A phenylalanine on a strand near the start of Flowering-promoting factor 1, a protein from rosid plants, offers its ring to a 93-residue minibinder. The binder lies along this strand and its neighbour, and also reaches a helix near the target's far end.

The target sequence is: MSGVWTFKNGVMRLVENPQGETSSRKKALVHLPSGEVVSSYSMLEEILTGLGWERYYGRDPDLFQFHKRSSIDLISLPGDFSKFNSVHMYDIVIKNPNIFHVRDT

The starting binder is: SFLREGRRAFRRFARAFIASSEDNESSLPAEDVELAALYFLVVFGNSRDPDHRILYGFFRIIAEAIDGGEKEIDFSKEETRKAKAAMRRELAQ

Structure prediction before any mutation:
């Protein structure tokens, strides 16, 4: 059982499961064809390149970005993999249907 | 799918948050709060719509608080009013 957030106007408070069992908050991006967790940008680049994505070198050199010629889609990731989080993972999921999945660790 | 479940979670969040007041507490499962925030940030992150900018900032705070293990988030009265108004307009679409 997960906890519940209560709302009292603008005040939100988490009421956790009494047994203290909270789902892990850490997420992992899974590459479904291989079953492997994406554990580095080197691995991610290899996978995305194989799907037709190409490195994009925009105006911000601190970003790790990809584009496809066949679409207007742009994947924009932080240059530092330690900042790769759930928002970036779900962006990858929706831009590559049926290839990736996000799960708790 | 993330898009379908996320939209549903966002709408549940908006209804519960709008309904809350000083005298009326509402609630939502923690998984729905997290999914609503992620959905909005992913889907509307680049939107130029002024309501989406308000809600982006609002949900950014929630997502960061969840990532940091915070158990209380206290929005100002002005932030709350703006977020509720933007949510009402978004729900009407």

All structures and outcomes here are computed, and none has been confirmed by experiment. Each candidate mutates the reference, the best binder so far, and is compared with it.

The first candidate puts threonine in place of Ser26, whose backbone hydrogen-bonds to the target's Phe7 from the binder's first strand. The variant is predicted to bind about as well as the reference, which stays. Threonine keeps the bond, as expected of a contact made by the main chain.

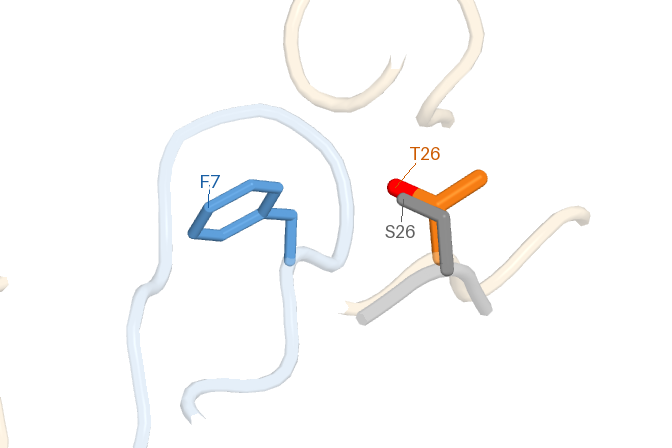
Threonine in place of Ser26 beside Phe7, with the old side chain gray, the new one orange and target residues blue. Each close-up shows one of several predicted models, with close polar atoms joined by dashes; the discussion ignores those that don't recur across predictions.

Next comes lysine in place of Ser26, with tyrosine in place of Leu41, which rests on the target's Val87 from the second helix. In silico, the pair should lower affinity. Lys26 adds packing on target Phe7 and Tyr41 still meets Val87, but binder Val42 leaves Val87 and binder Ile73 leaves target Met12. The larger side chains may unsettle the fit, though neither is tested alone.

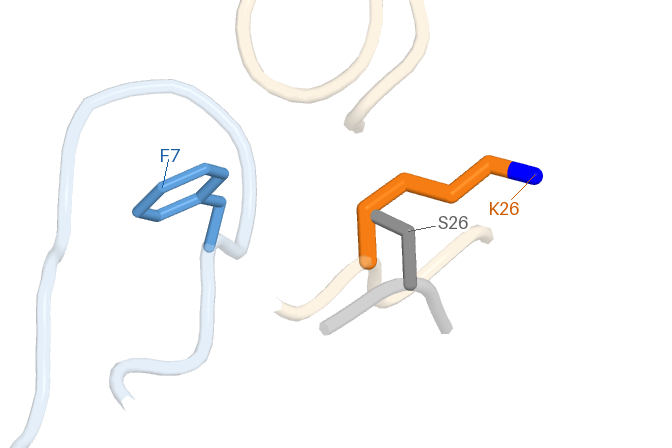
Lysine in place of Ser26, beside target Phe7.

Another candidate has tyrosine in place of Phe17, a first-helix residue touching target Phe7, and threonine in place of Leu38, which covers target Ser86, Val87 and Tyr90. Together they make for a better predicted binder, which becomes the reference. Tyr17 stays on Phe7, Thr38 keeps Val87 and Tyr90, and binder Val42 now reaches target Ile94. A smaller residue at 38 may let the helices settle together, but this pair alone cannot show that.

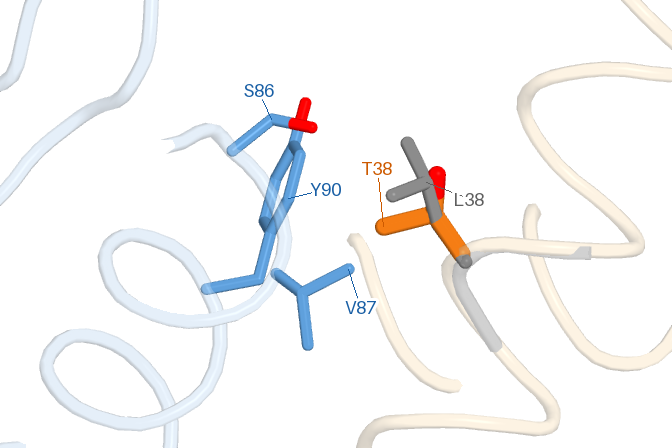
Threonine in place of Leu38, facing target Ser86, Val87 and Tyr90.

Now take leucine in place of Glu64, a third-helix residue with no lasting target contact. Set against the reference, the variant binds more weakly in the model. Leucine makes no steady contact either, so the interface offers no explanation.

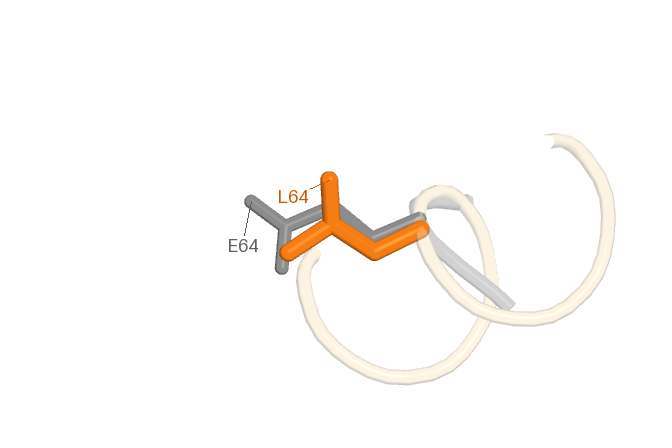
Leucine in place of Glu64, with no target residue near enough to show.

The next candidate combines lysine in place of Leu41, on target Val87, with leucine in place of Asp74, which grazes target Gly10 and Val11 from the second strand. It is a far weaker predicted binder than the reference. Leu74 packs against Val11, but Lys41 nearly loses Val87. A charge probably suits that greasy patch poorly, although either mutation could be responsible.

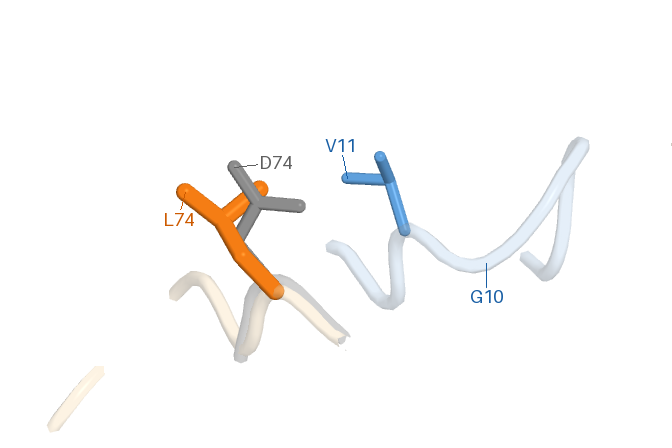
Leucine in place of Asp74, near target Gly10 and Val11.

In the first helix, valine in place of Phe2 joins leucine in place of Ala16. The old residues touch the target's Tyr90 and Ile94, and its Phe7, respectively. In silico, affinity should fall sharply. Leu16 remains on Phe7, while Val2 reaches only Tyr90. Losing the broad ring is a plausible cause, with the added bulk at 16 a possible contributor.

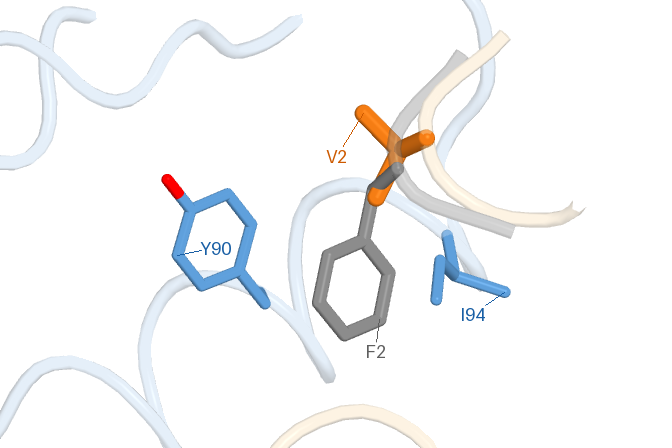
Valine in place of Phe2, facing target Tyr90 and Ile94.

Two loops change next, with arginine in place of Asn24, which brushes target Phe7, and valine in place of Glu70, which brushes target Trp5. This makes for an essentially unchanged binder in the prediction, and the reference stays. Both new side chains remain at the fringe, where their chemistry probably counts for little.

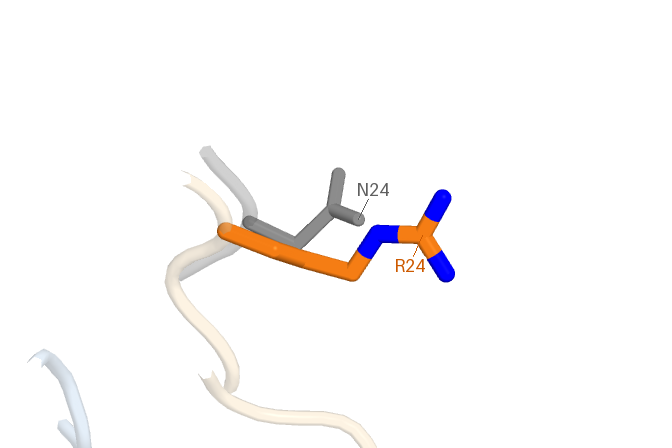
Arginine in place of Asn24, with no target residue near enough to show.

Consider valine in place of Ile62, which leans on the target's Met12 from the third helix. Variant and reference are expected to bind about the same, so isoleucine stays. Valine still reaches Met12, suggesting that either branched hydrophobic residue serves.

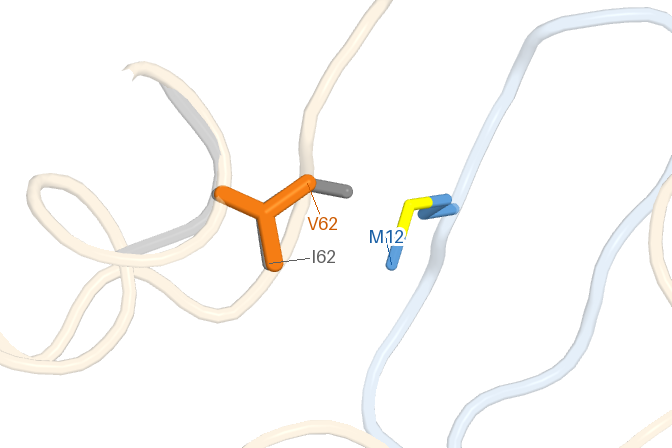
Valine in place of Ile62, against target Met12.

Methionine in place of Leu28 comes with leucine in place of Glu34. Leu28 pairs its backbone with target Trp5 and packs on target Phe7, while Glu34, in the second helix, skims target Lys27. The variant is modelled as a much weaker binder. Met28 keeps both contacts, Leu34 has no steady partner, and binder Phe2 and Ala30 lose packing on target Ile94 and Gly3. The pose may shift, but the cause cannot be assigned to one mutation.

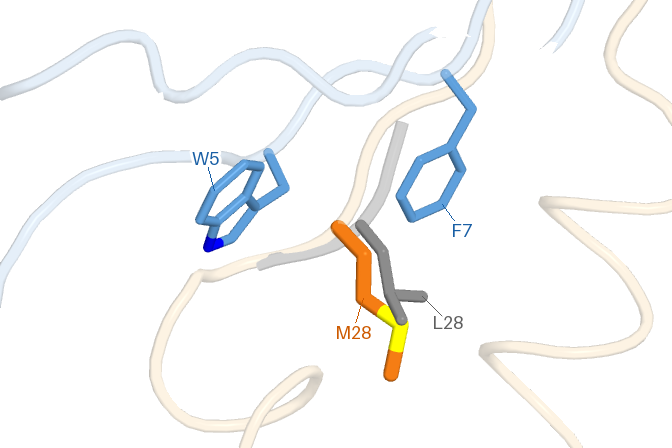
Methionine in place of Leu28, beside target Trp5 and Phe7.

The following candidate has aspartate in place of Phe13, a first-helix ring lying on target Phe7 and Met12. In silico, this should hardly alter affinity, and the reference stays. Asp13 loses both contacts, and binder Ala16 and Leu28 also leave Phe7. Binder Tyr17 picks up Met12, which may compensate, though the contacts do not fully explain the tolerance.

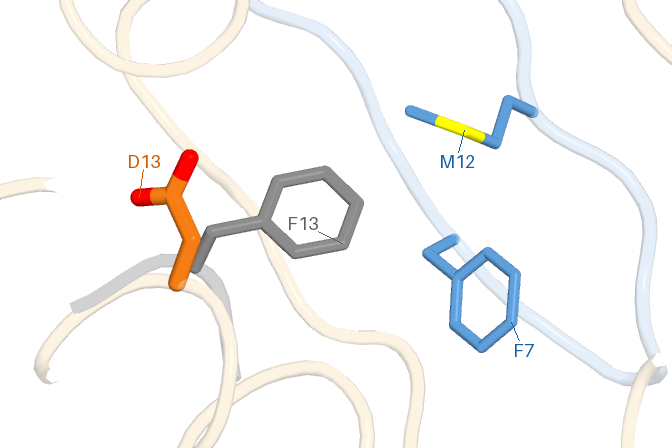
Aspartate in place of Phe13, near target Phe7 and Met12.

Glutamine in place of Val42 is paired with glutamate in place of Asp74. Val42 nestles among target Val87, Tyr90, Asp91 and Ile94, while Asp74 only grazes target Gly10 and Val11. The pair makes for a far worse predicted binder. Glu74 packs on Val11, but Gln42 keeps only Ile94, and binder Phe2, Leu3 and Thr38 all lose contacts on that helix. A longer, polar residue probably disrupts the cluster. However, both candidates that replace Asp74 fare badly, so it may matter too.

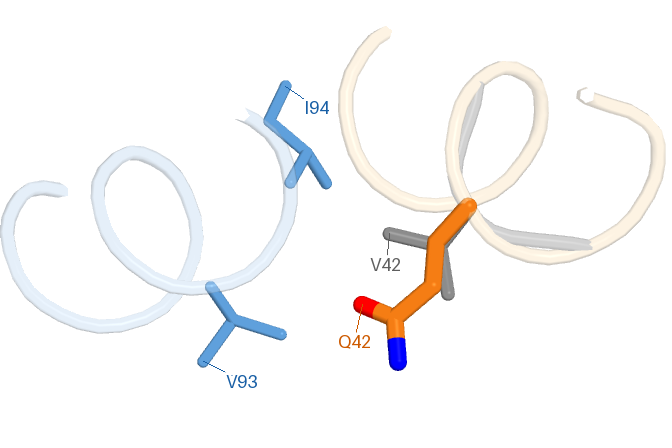
Glutamine in place of Val42, near target Val93 and Ile94, with the old binder laid onto the new pose.

Position 2 returns with methionine in place of Phe2, the ring spanning target Tyr90 and Ile94. Against the reference, the variant binds far more weakly in the model. Met2 touches both residues, yet binder Val42 slips off target Val87. Taken with the valine candidate, this suggests the site needs a broad, rigid ring rather than just any hydrophobic group.

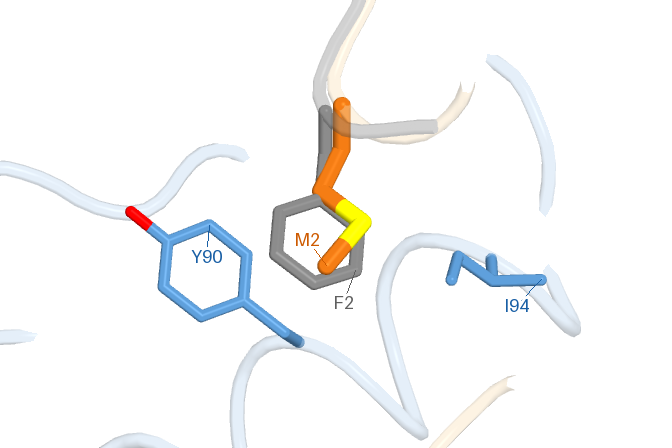
Methionine in place of Phe2, facing target Tyr90 and Ile94.

Phenylalanine in place of Tyr17 restores the starting residue at this contact with target Phe7. The variant is predicted to be little different from the reference, so tyrosine stays. The ring still packs on Phe7, and binder Ser20 and Ser21 regain hydrogen bonds to target Asn9. The hydroxyl appears dispensable, which points to Thr38 as the source of the earlier gain.

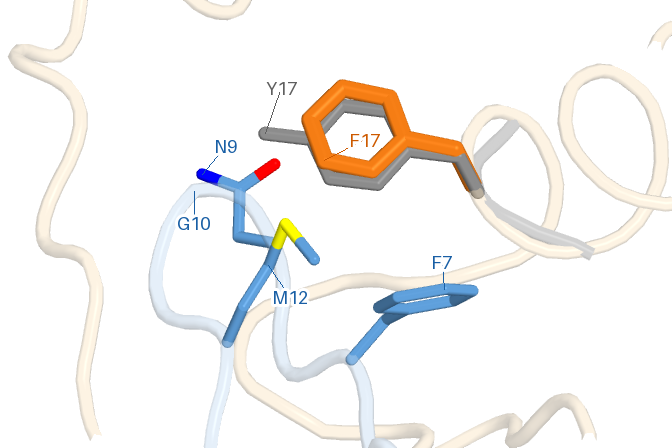
Phenylalanine in place of Tyr17, with target Phe7, Asn9, Gly10 and Met12.

Now comes phenylalanine in place of Ala63, a third-helix residue without steady target contact. In silico, this should raise affinity, and the candidate becomes the reference. Phe63 reaches target Asn85 and Val87, and binder Glu25 gains a hydrogen bond to target Thr6. The ring probably fills space that alanine leaves empty, extending the hydrophobic contact around Val87.

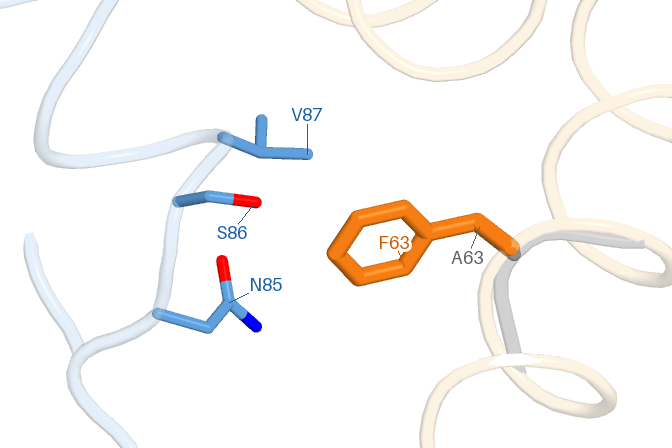
Phenylalanine in place of Ala63, with target Asn85, Ser86 and Val87.

Glycine in place of Ser21 alters a loop residue that lightly touches target Lys8 and Asn9. It makes for a practically unchanged binder in the model and is not kept. Gly21 forms a backbone hydrogen bond with Asn9 while binder Glu25 loses its bond to target Thr6, perhaps an even trade.

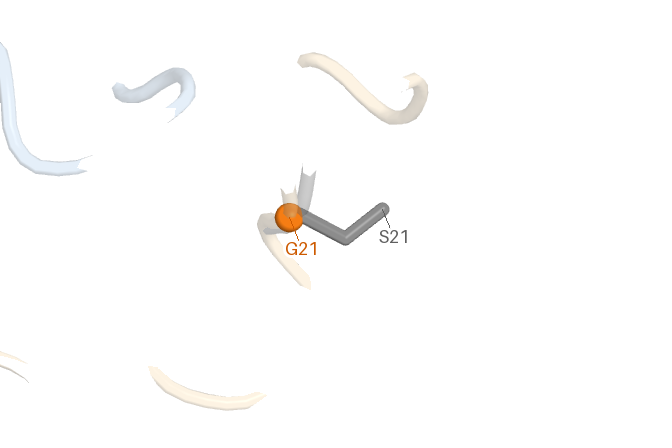
Glycine in place of Ser21, with no target residue near enough to show.

Aspartate in place of Glu22, a loop residue resting on target Asn9, accompanies tryptophan in place of Glu70, which skims target Trp5. Variant and reference are predicted to bind alike, and the reference stays. The shorter Asp22 only brushes target Lys8 and Asn9, and even the large Trp70 hardly meets Trp5. Both positions seem peripheral.

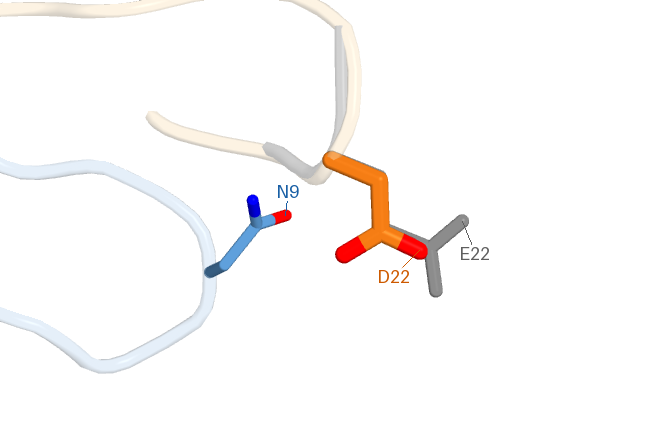
Aspartate in place of Glu22, near target Asn9.

Another loop pair is lysine in place of Asn24, which grazes target Phe7 and Lys8, and alanine in place of Gly69, which has no steady partner. The variant's expected binding is about that of the reference, which is retained. Neither residue gains a firm contact, consistent with loops lying outside the main interface.

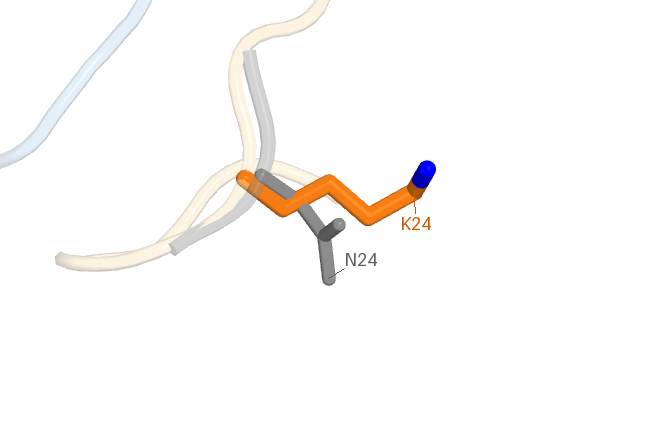
Lysine in place of Asn24, with no target residue near enough to show.

Threonine in place of Ser26 is tried again on the current reference, where serine still pairs with the backbone of target Phe7. In silico, it should leave affinity much as it is, and serine stays. The backbone bond persists, and the loss of binder Glu25's bond to target Thr6 appears to cost little.

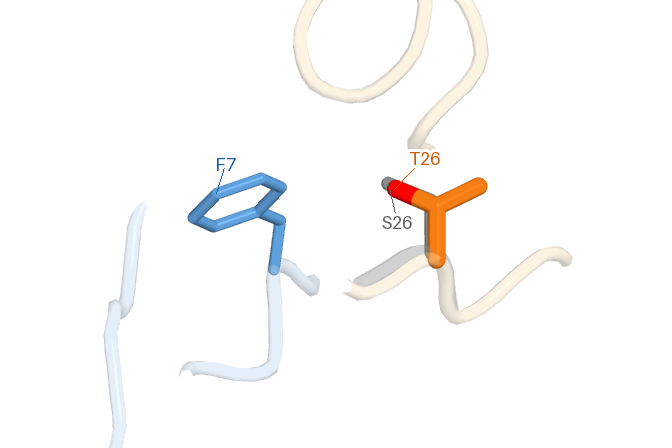
Threonine in place of Ser26 in the current reference, beside target Phe7.

The best design overall carries Tyr17, Thr38 and Phe63. It has a confidently modelled interface and is predicted to bind far better than the starting binder.

Its sequence is: SFLREGRRAFRRFARAYIASSEDNESSLPAEDVELAATYFLVVFGNSRDPDHRILYGFFRIIFEAIDGGEKEIDFSKEETRKAKAAMRRELAQ

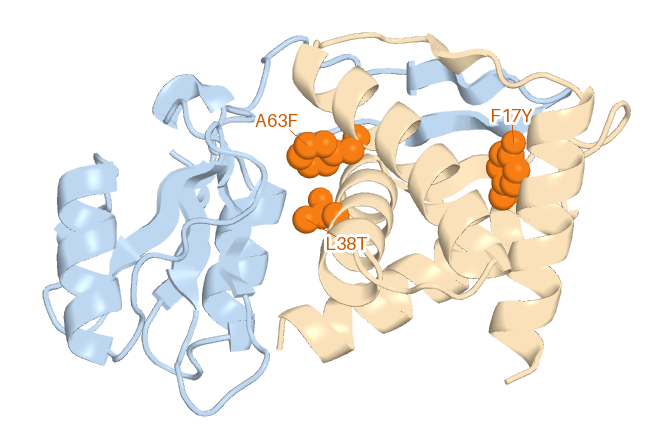
The final complex, with the target pale blue, the binder pale orange and side chains that differ from the start as orange spheres.

Against this target, the predictions favor a binder that pairs with the strands and packs closely on the helix. Binder positions 26, 28 and 73 make backbone bonds to target Phe7, Trp5 and Met12, and binder Lys71 and Glu72 form salt bridges with target Glu16 and Arg13, although these bridges go untested. Serine or threonine serves at 26, either phenylalanine or tyrosine at 17, and isoleucine or valine at 62. Phe13 and the loop positions tried are forgiving.

The clearest preferences lie around the target's Val87, Tyr90 and Ile94. There the predictions favor phenylalanine at binder positions 2 and 63, a compact threonine at 38 and, on evidence from paired mutations only, leucine at 41 and valine at 42. They argue against giving up the ring at 2, putting polar or charged groups at 41 and 42, or placing leucine at 64. Leu28, Glu34, Ala16 and Asp74 are also best kept, since each is replaced only in pairs with much weaker predicted binding.